Antibody substitutions against a Gemmatimonadota protein

How can an antibody cover a surface where oily side chains and exposed backbone lie among charges of both signs? Burying a hydrophobic group is usually favorable, but taking water away from a charge is costly unless a partner replaces it. This site, on a restriction endonuclease domain-containing protein from unclassified Gemmatimonadota, poses that problem.

The target sequence is: MAGMRWARLQEDVDCKLRRGAWYRVTHVAGLEAIVDVNRRPLAVPSYVIEIVSTPPHTWTVVPQRHGGARLAAELGPRYGVCPSCRHRARLEERARAMTCTRCKGRFDIAWDEDYLGDG

The binder is an antibody Fv with heavy (HC) and light (LC) chains, starting from: VH: EVQLVESGGGLVQPGGSLRLSCAASGFPFSAYTMNWVRQAPGKGLEWVGEIQSEADSYTTHYAESVKGRFTISRDDSKNSLYLQMNSLKTEDTAVYYCARLGAAGHIFNGFKYKIDPWGQGTTVTVSS VL: DIVMTQTPLSLSVTPGQPASISCKSSQSLVKYKNYNHLNWVLQKPGQSPQRLIYEASNRDSGVPDRFSGSGSGTDFTLKISRVEAEDVGVYYCMQTLGRLTFGQGTKLEIK

This is the structural model for those sequences.
């Protein structure tokens, strides 16, 4: 895993990257990064993503206001995005960790992260 | 070095057809939305249309003035962008540029390389 | 579509004097925090357009510091502190928030 990088949206933008999802970064140069979206390259401005060099291990908690009414009805006022397979899932209240029904990985939930909050 | 080179321009009669090409090099072409922009003689710049990357399902959008007559396509294996122009009108007379003007769809203003995101242009003249 | 309006459409400037160009958009170009989707492009005589300023105020590589961009939201300004002969050409503002649209252009000439 040395030299590998992952990116997640850090701004609430309308684009192909799923809010809360981590994507492999295949190239970083200046103001842009190339990320792997389902094995297809996509150039993304660096200022809308955060890039980490440690494999993501926690469910992202995404606030309802970014998912719209349909997702809120299906997944609740906040929903989780799997760090491994990007699956959107209902969050188990009070759970410290949750198993992804798609990839079967078990990850802690980043309740205190305030992802895409005002601060 | 990033380069964009347009070709395929020429003189054509109204109602005719012409296919423009843009050869790209020096950047990961398949990752980017590509655009066609034109400039009529003595006039300003006018957007013609765009084609998004494979990650965005090669979605295209066109200016109203060319919709239904022009078709944008790309071949990522050849780093090439194309503009098929049908039912040409005299008001289509212009220099046509290809341009890389966004990182991810129309809401990003991305560039990565310190060079002209515009090619040198190819001239289309539609005249009787 | 987002309408871009430039003023003035023509400038005649004595070498060494300042120049200022205004660009107004029909809607805000700031959608994500402080990121203005506004660029300035210069087309010198006989050349293709070249980017001058991106994100309203950032000079592209190789652009002299006598060029400065300012403004946010709907009102933007390009300033040249001391115009030189090589600055002649047509200046366009261009927005990249929606479908790509341009101002009408401002022709800069030396008096």

All structures and binding outcomes here are computed predictions, not laboratory measurements. Numbering runs sequentially along each chain. Each step modifies the parent, meaning the best design so far.

What does HC S53M+E54R do? HC S53 grazes target P41 and L42, while HC E54 forms a salt bridge with target R40. Predicted affinity decreases sharply, so the starting design remains the parent. The variant has no reliable modelled placement. Facing one arginine with another probably turns attraction into repulsion, though the larger methionine may contribute.

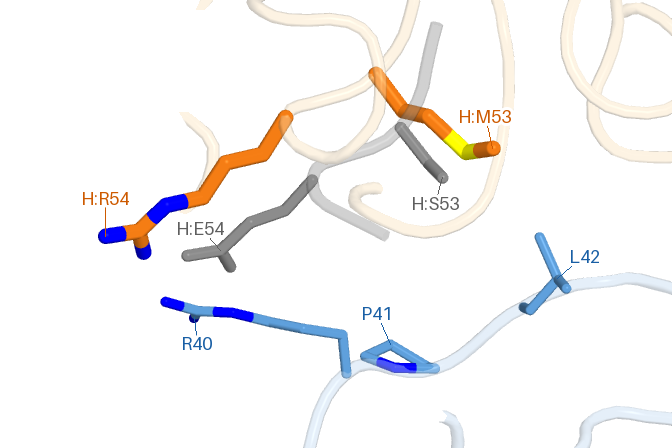
HC S53M+E54R beside target R40, P41 and L42, with old side chains gray, new ones orange and target residues blue. The close-ups each come from a single predicted structure, whose polar contacts are dashed; only those that persist from model to model count as bonds in the text.

How does HC A55V+G102L fare? HC A55 rests on target L42, and HC G102 has no consistent target contact. Predicted affinity increases greatly, and this variant becomes the parent. HC V55 reaches target K16, V37 and R40 as well as L42, while HC L102 lies against target E32. Both plausibly fill unused space, since even charged residues offer carbon stems for packing. The step does not separate their contributions.

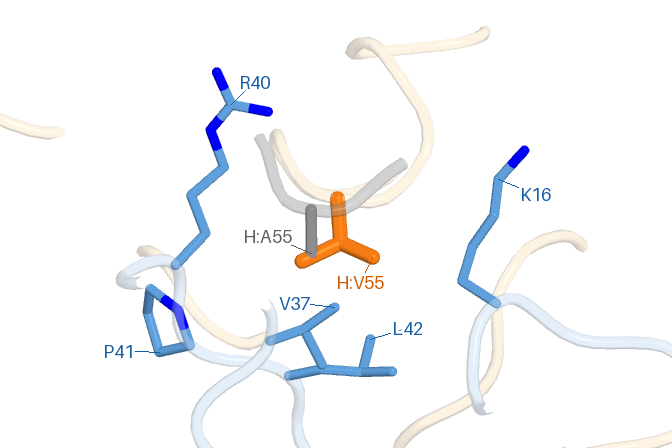
HC A55V among target K16, V37, R40, P41 and L42.

What follows from HC V55D + LC Y54V? HC V55 sits among target K16, V37, R40 and L42, and the framework residue LC Y54 touches target L31. There is a large decrease in predicted affinity, and the parent stays. No dependable binding arrangement emerges. Despite the positive charges nearby, aspartate may be costly to bury against valine and leucine, and shortening LC Y54 may uncover target L31.

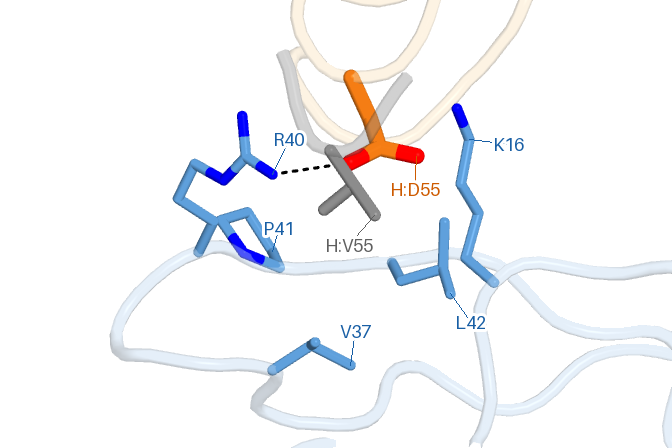
HC V55D with target K16, V37, R40, P41 and L42.

What about HC A31F+Y113P? HC A31 nestles against target I34, P41, L42 and A43, sharing a backbone hydrogen bond with A43. HC Y113 contacts target L31 and Y47. Predicted affinity decreases steeply, and the pair is dropped. The modelled complex is too uncertain to interpret. Phenylalanine could crowd the target strand, while proline removes an aromatic ring and could distort the third HC binding loop.

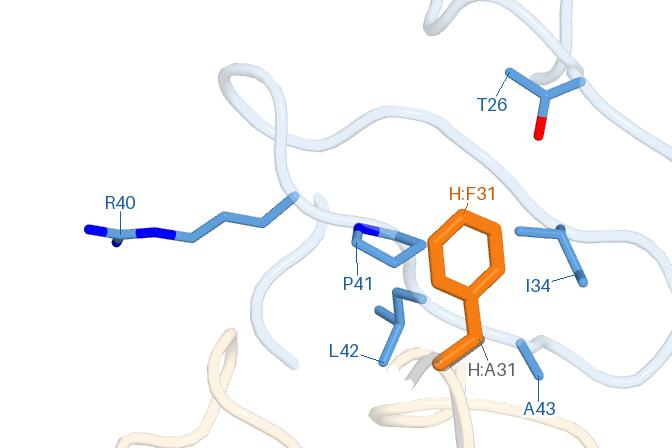
HC A31F laid onto the parent's pose, near target T26, I34, R40, P41, L42 and A43.

What is the effect of HC L102Y alone? The leucine lies against target E32. Predicted affinity decreases greatly, so leucine stays. Tyrosine touches the same residue, and the contacts do not explain the difference. Its longer, rigid ring may fit less comfortably than an aliphatic side chain.

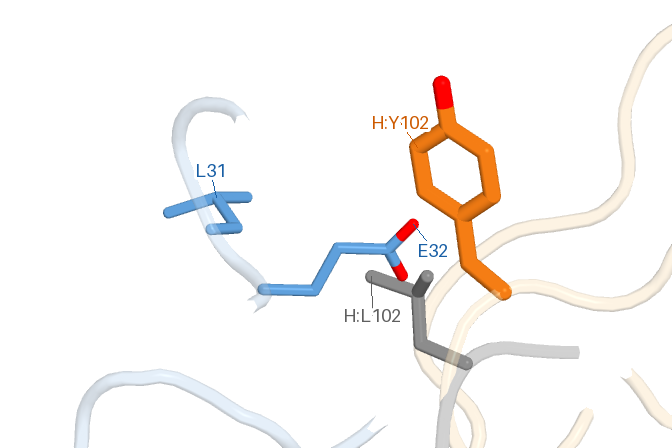
HC L102Y next to target L31 and E32.

How does the interface respond to HC A31Y+Y32L? HC A31 meets target I34 and the strand from P41 to A43. HC Y32 touches target A43 and hydrogen-bonds to target E32. The result is a large decrease in predicted affinity, leaving the parent unchanged. The variant cannot be placed with confidence. Leucine lacks the hydroxyl for that hydrogen bond, and a ring at HC 31 may be too bulky.

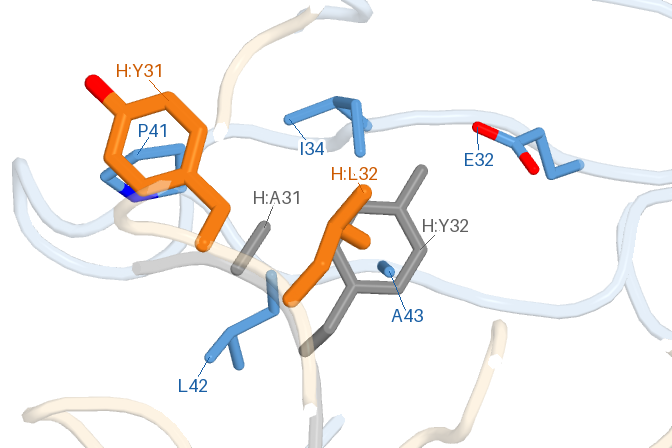
HC A31Y+Y32L with target E32, I34, P41, L42 and A43.

What happens with HC V55Y? The valine contacts target K16, V37, R40 and L42. Predicted affinity decreases sharply, and valine is retained. There is no trustworthy geometry to inspect, but this substitution stands alone, suggesting that the space suits a compact hydrophobic group and cannot hold a tyrosine.

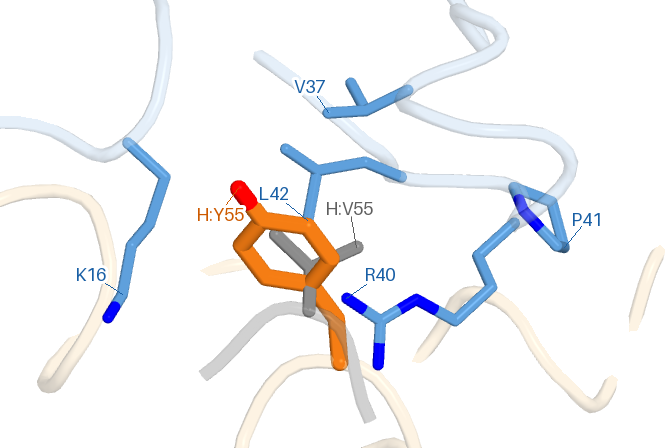
HC V55Y near target K16, V37, R40, P41 and L42.

And HC A31Y by itself? The alanine touches target I34, P41, L42 and A43, with its backbone bonded to A43. Predicted affinity again decreases greatly, and the parent stands. No clear bound position emerges. This substitution is thus damaging even with HC Y32 intact, probably because a large ring keeps the two backbones apart.

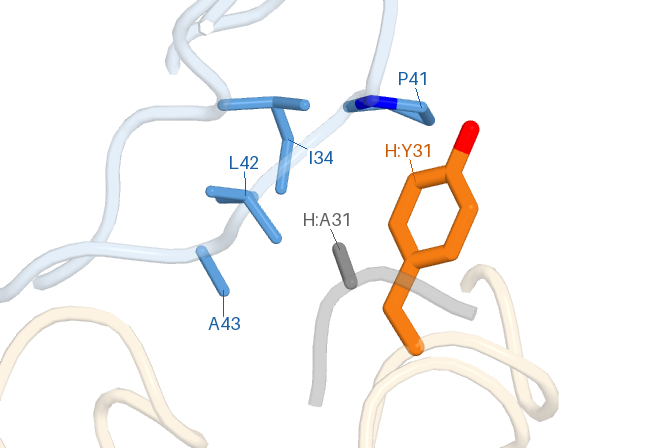
HC A31Y beside target I34, P41, L42 and A43.

Where does HC K114F lead? This lysine, in the third HC binding loop, only brushes target E32. Predicted affinity increases, and the substitution is carried forward. Phenylalanine makes no persistent target contact in this model, so direct contacts offer no explanation. It may help to shape the loop, or spare the cost of partly burying a lysine.

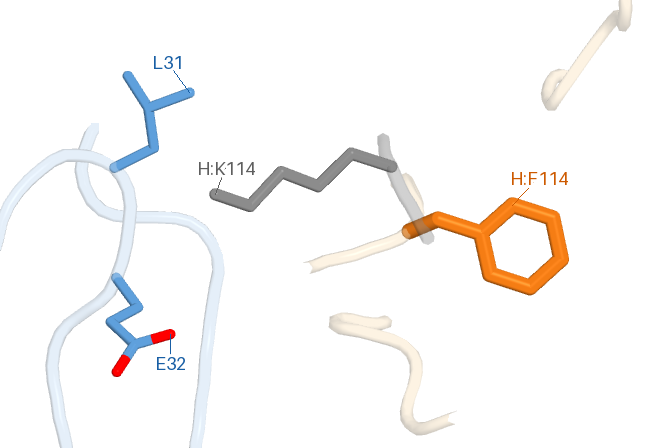
HC K114F near target L31 and E32.

What comes of HC G105N+Y113F? HC G105 skims target V13, D14 and C15, while HC Y113 rests on target L31, P45 and Y47. Predicted affinity decreases, and neither substitution is kept. The asparagine finds no lasting partner, and the phenylalanine retains L31 and Y47 but loses P45. Either that lost contact or the loss of glycine's backbone freedom could be responsible.

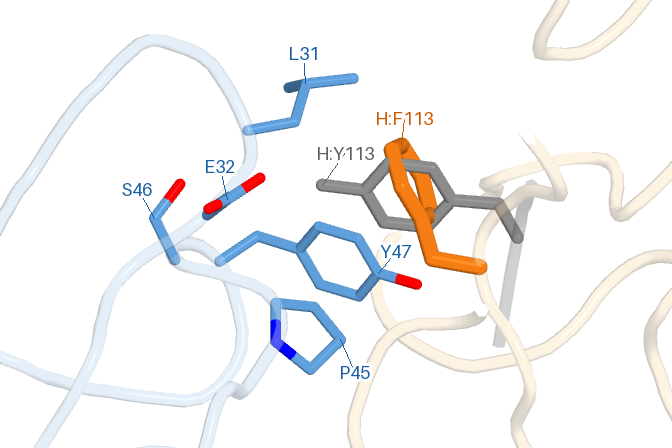
HC Y113F with target L31, E32, P45, S46 and Y47.

How does HC L102Q+G105L compare? In the current parent, HC L102 contacts target E32, A43, V44 and P45, and HC G105 lightly touches target V13 to C15. Predicted affinity decreases by a wide margin, so the parent remains. Glutamine keeps only E32. HC L105 meets target V13 and Y47, with a backbone hydrogen bond to the latter. Elsewhere, HC A103 gains target A43 and HC Y32 loses target I34. The new contacts may not repay the cost of a polar group at HC 102 or a rearranged loop.

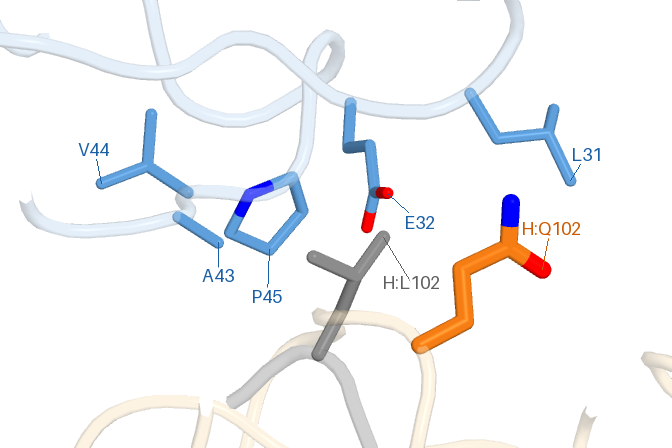
HC L102Q beside target L31, E32, A43, V44 and P45.

What does HC Y32R + LC Y35W bring? HC Y32 hydrogen-bonds to target E32 and lies against I34 and A43, while LC Y35 touches target Y47. A large decrease in predicted affinity follows, and the pair is set aside. Arginine forms a salt bridge with E32 and keeps A43. Tryptophan stays on Y47, which LC Y32 and LC H37 now also contact. However, HC L102 loses target A43, V44 and P45, suggesting that an added charge pair need not compensate for disturbed hydrophobic packing.

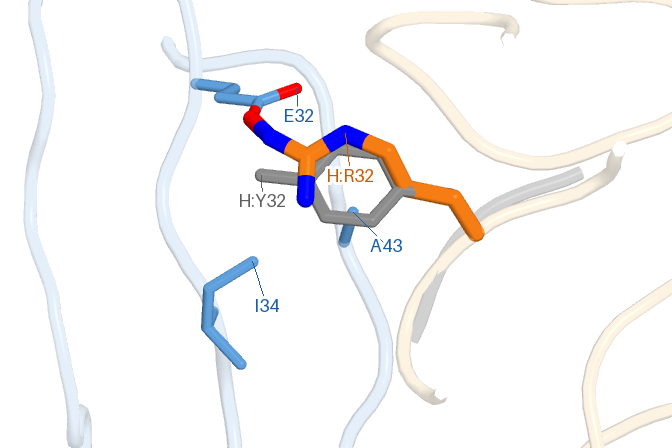
HC Y32R with target E32, I34 and A43.

What results from HC D56E+L102I? HC D56 touches target K16, and HC L102 contacts target E32, A43, V44 and P45. Predicted affinity increases, making this the new parent. The longer glutamate reaches target L42 as well as K16. Isoleucine touches only E32, but HC H106 and N109 gain backbone-to-backbone hydrogen bonds with target D14. The loop may settle into a position that trades packing for backbone pairing, although neither substitution can be credited alone.

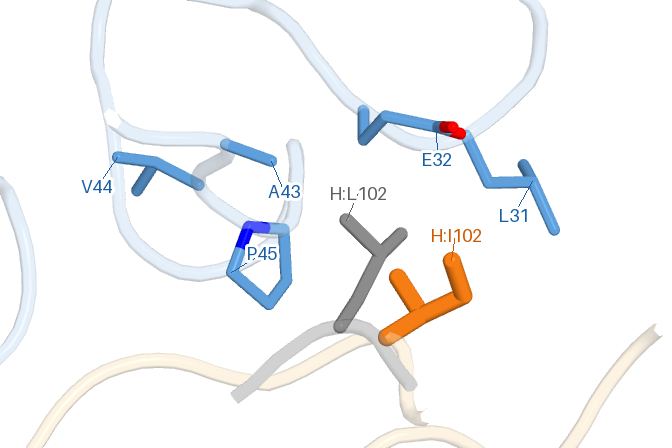
HC L102I near target L31, E32, A43, V44 and P45.

How does HC S53I + LC Y32L turn out? HC S53 makes slight contact with target L42. LC Y32 rests on target E11 and V13 and has a backbone hydrogen bond with target Y47. Predicted affinity decreases steeply, and the parent is kept. Isoleucine lies against L42, and leucine touches E11, V13 and Y47 without the hydrogen bond. HC V55 loses L42, and HC H106 lets go of target D14. The isoleucine may displace its neighbor, or the LC change may shift the adjoining HC loop.

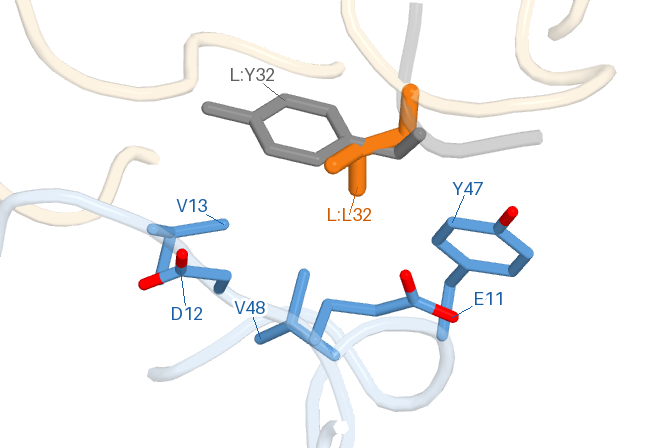
LC Y32L among target E11, D12, V13, Y47 and V48.

The best design overall carries HC A55V+D56E+G102I+K114F, with a confidently modelled interface and a large increase in predicted affinity over the start. Its sequence is: VH: EVQLVESGGGLVQPGGSLRLSCAASGFPFSAYTMNWVRQAPGKGLEWVGEIQSEVESYTTHYAESVKGRFTISRDDSKNSLYLQMNSLKTEDTAVYYCARLIAAGHIFNGFKYFIDPWGQGTTVTVSS VL: DIVMTQTPLSLSVTPGQPASISCKSSQSLVKYKNYNHLNWVLQKPGQSPQRLIYEASNRDSGVPDRFSGSGSGTDFTLKISRVEAEDVGVYYCMQTLGRLTFGQGTKLEIK

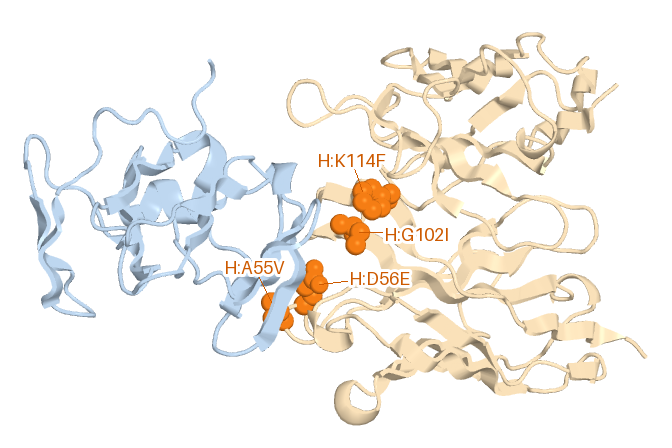
The whole final complex, with the target pale blue, the binder pale orange and side chains that differ from the start as orange spheres.

What, then, does this target want? Along its strands, the predictions favor a small HC A31 that pairs with the backbone of target A43, HC Y32 hydrogen-bonding to target E32, and an acidic HC E54 facing target R40. They favor compact, hydrophobic HC V55 beside target V37 and L42, HC E56 reaching target K16 and L42, and a branched aliphatic residue at HC 102. In the final model, HC H106 and N109 pair with the backbone of target D14. Aromatic rings cover the patch around target L31, P45 and Y47: HC F111, Y113 and F114, which now touches L31, together with LC Y35 and Y54. LC Y32 covers target E11 and V13.

The predictions most directly disfavor tyrosine at HC 31, 55 or 102. Paired substitutions argue less directly against enlarging HC S53 or G105, reversing the charge at HC 54, putting polar side chains at HC 55 or 102, and replacing the interface tyrosines. Overall, they favor modest additions that fit around the existing hydrogen bonds and salt bridge.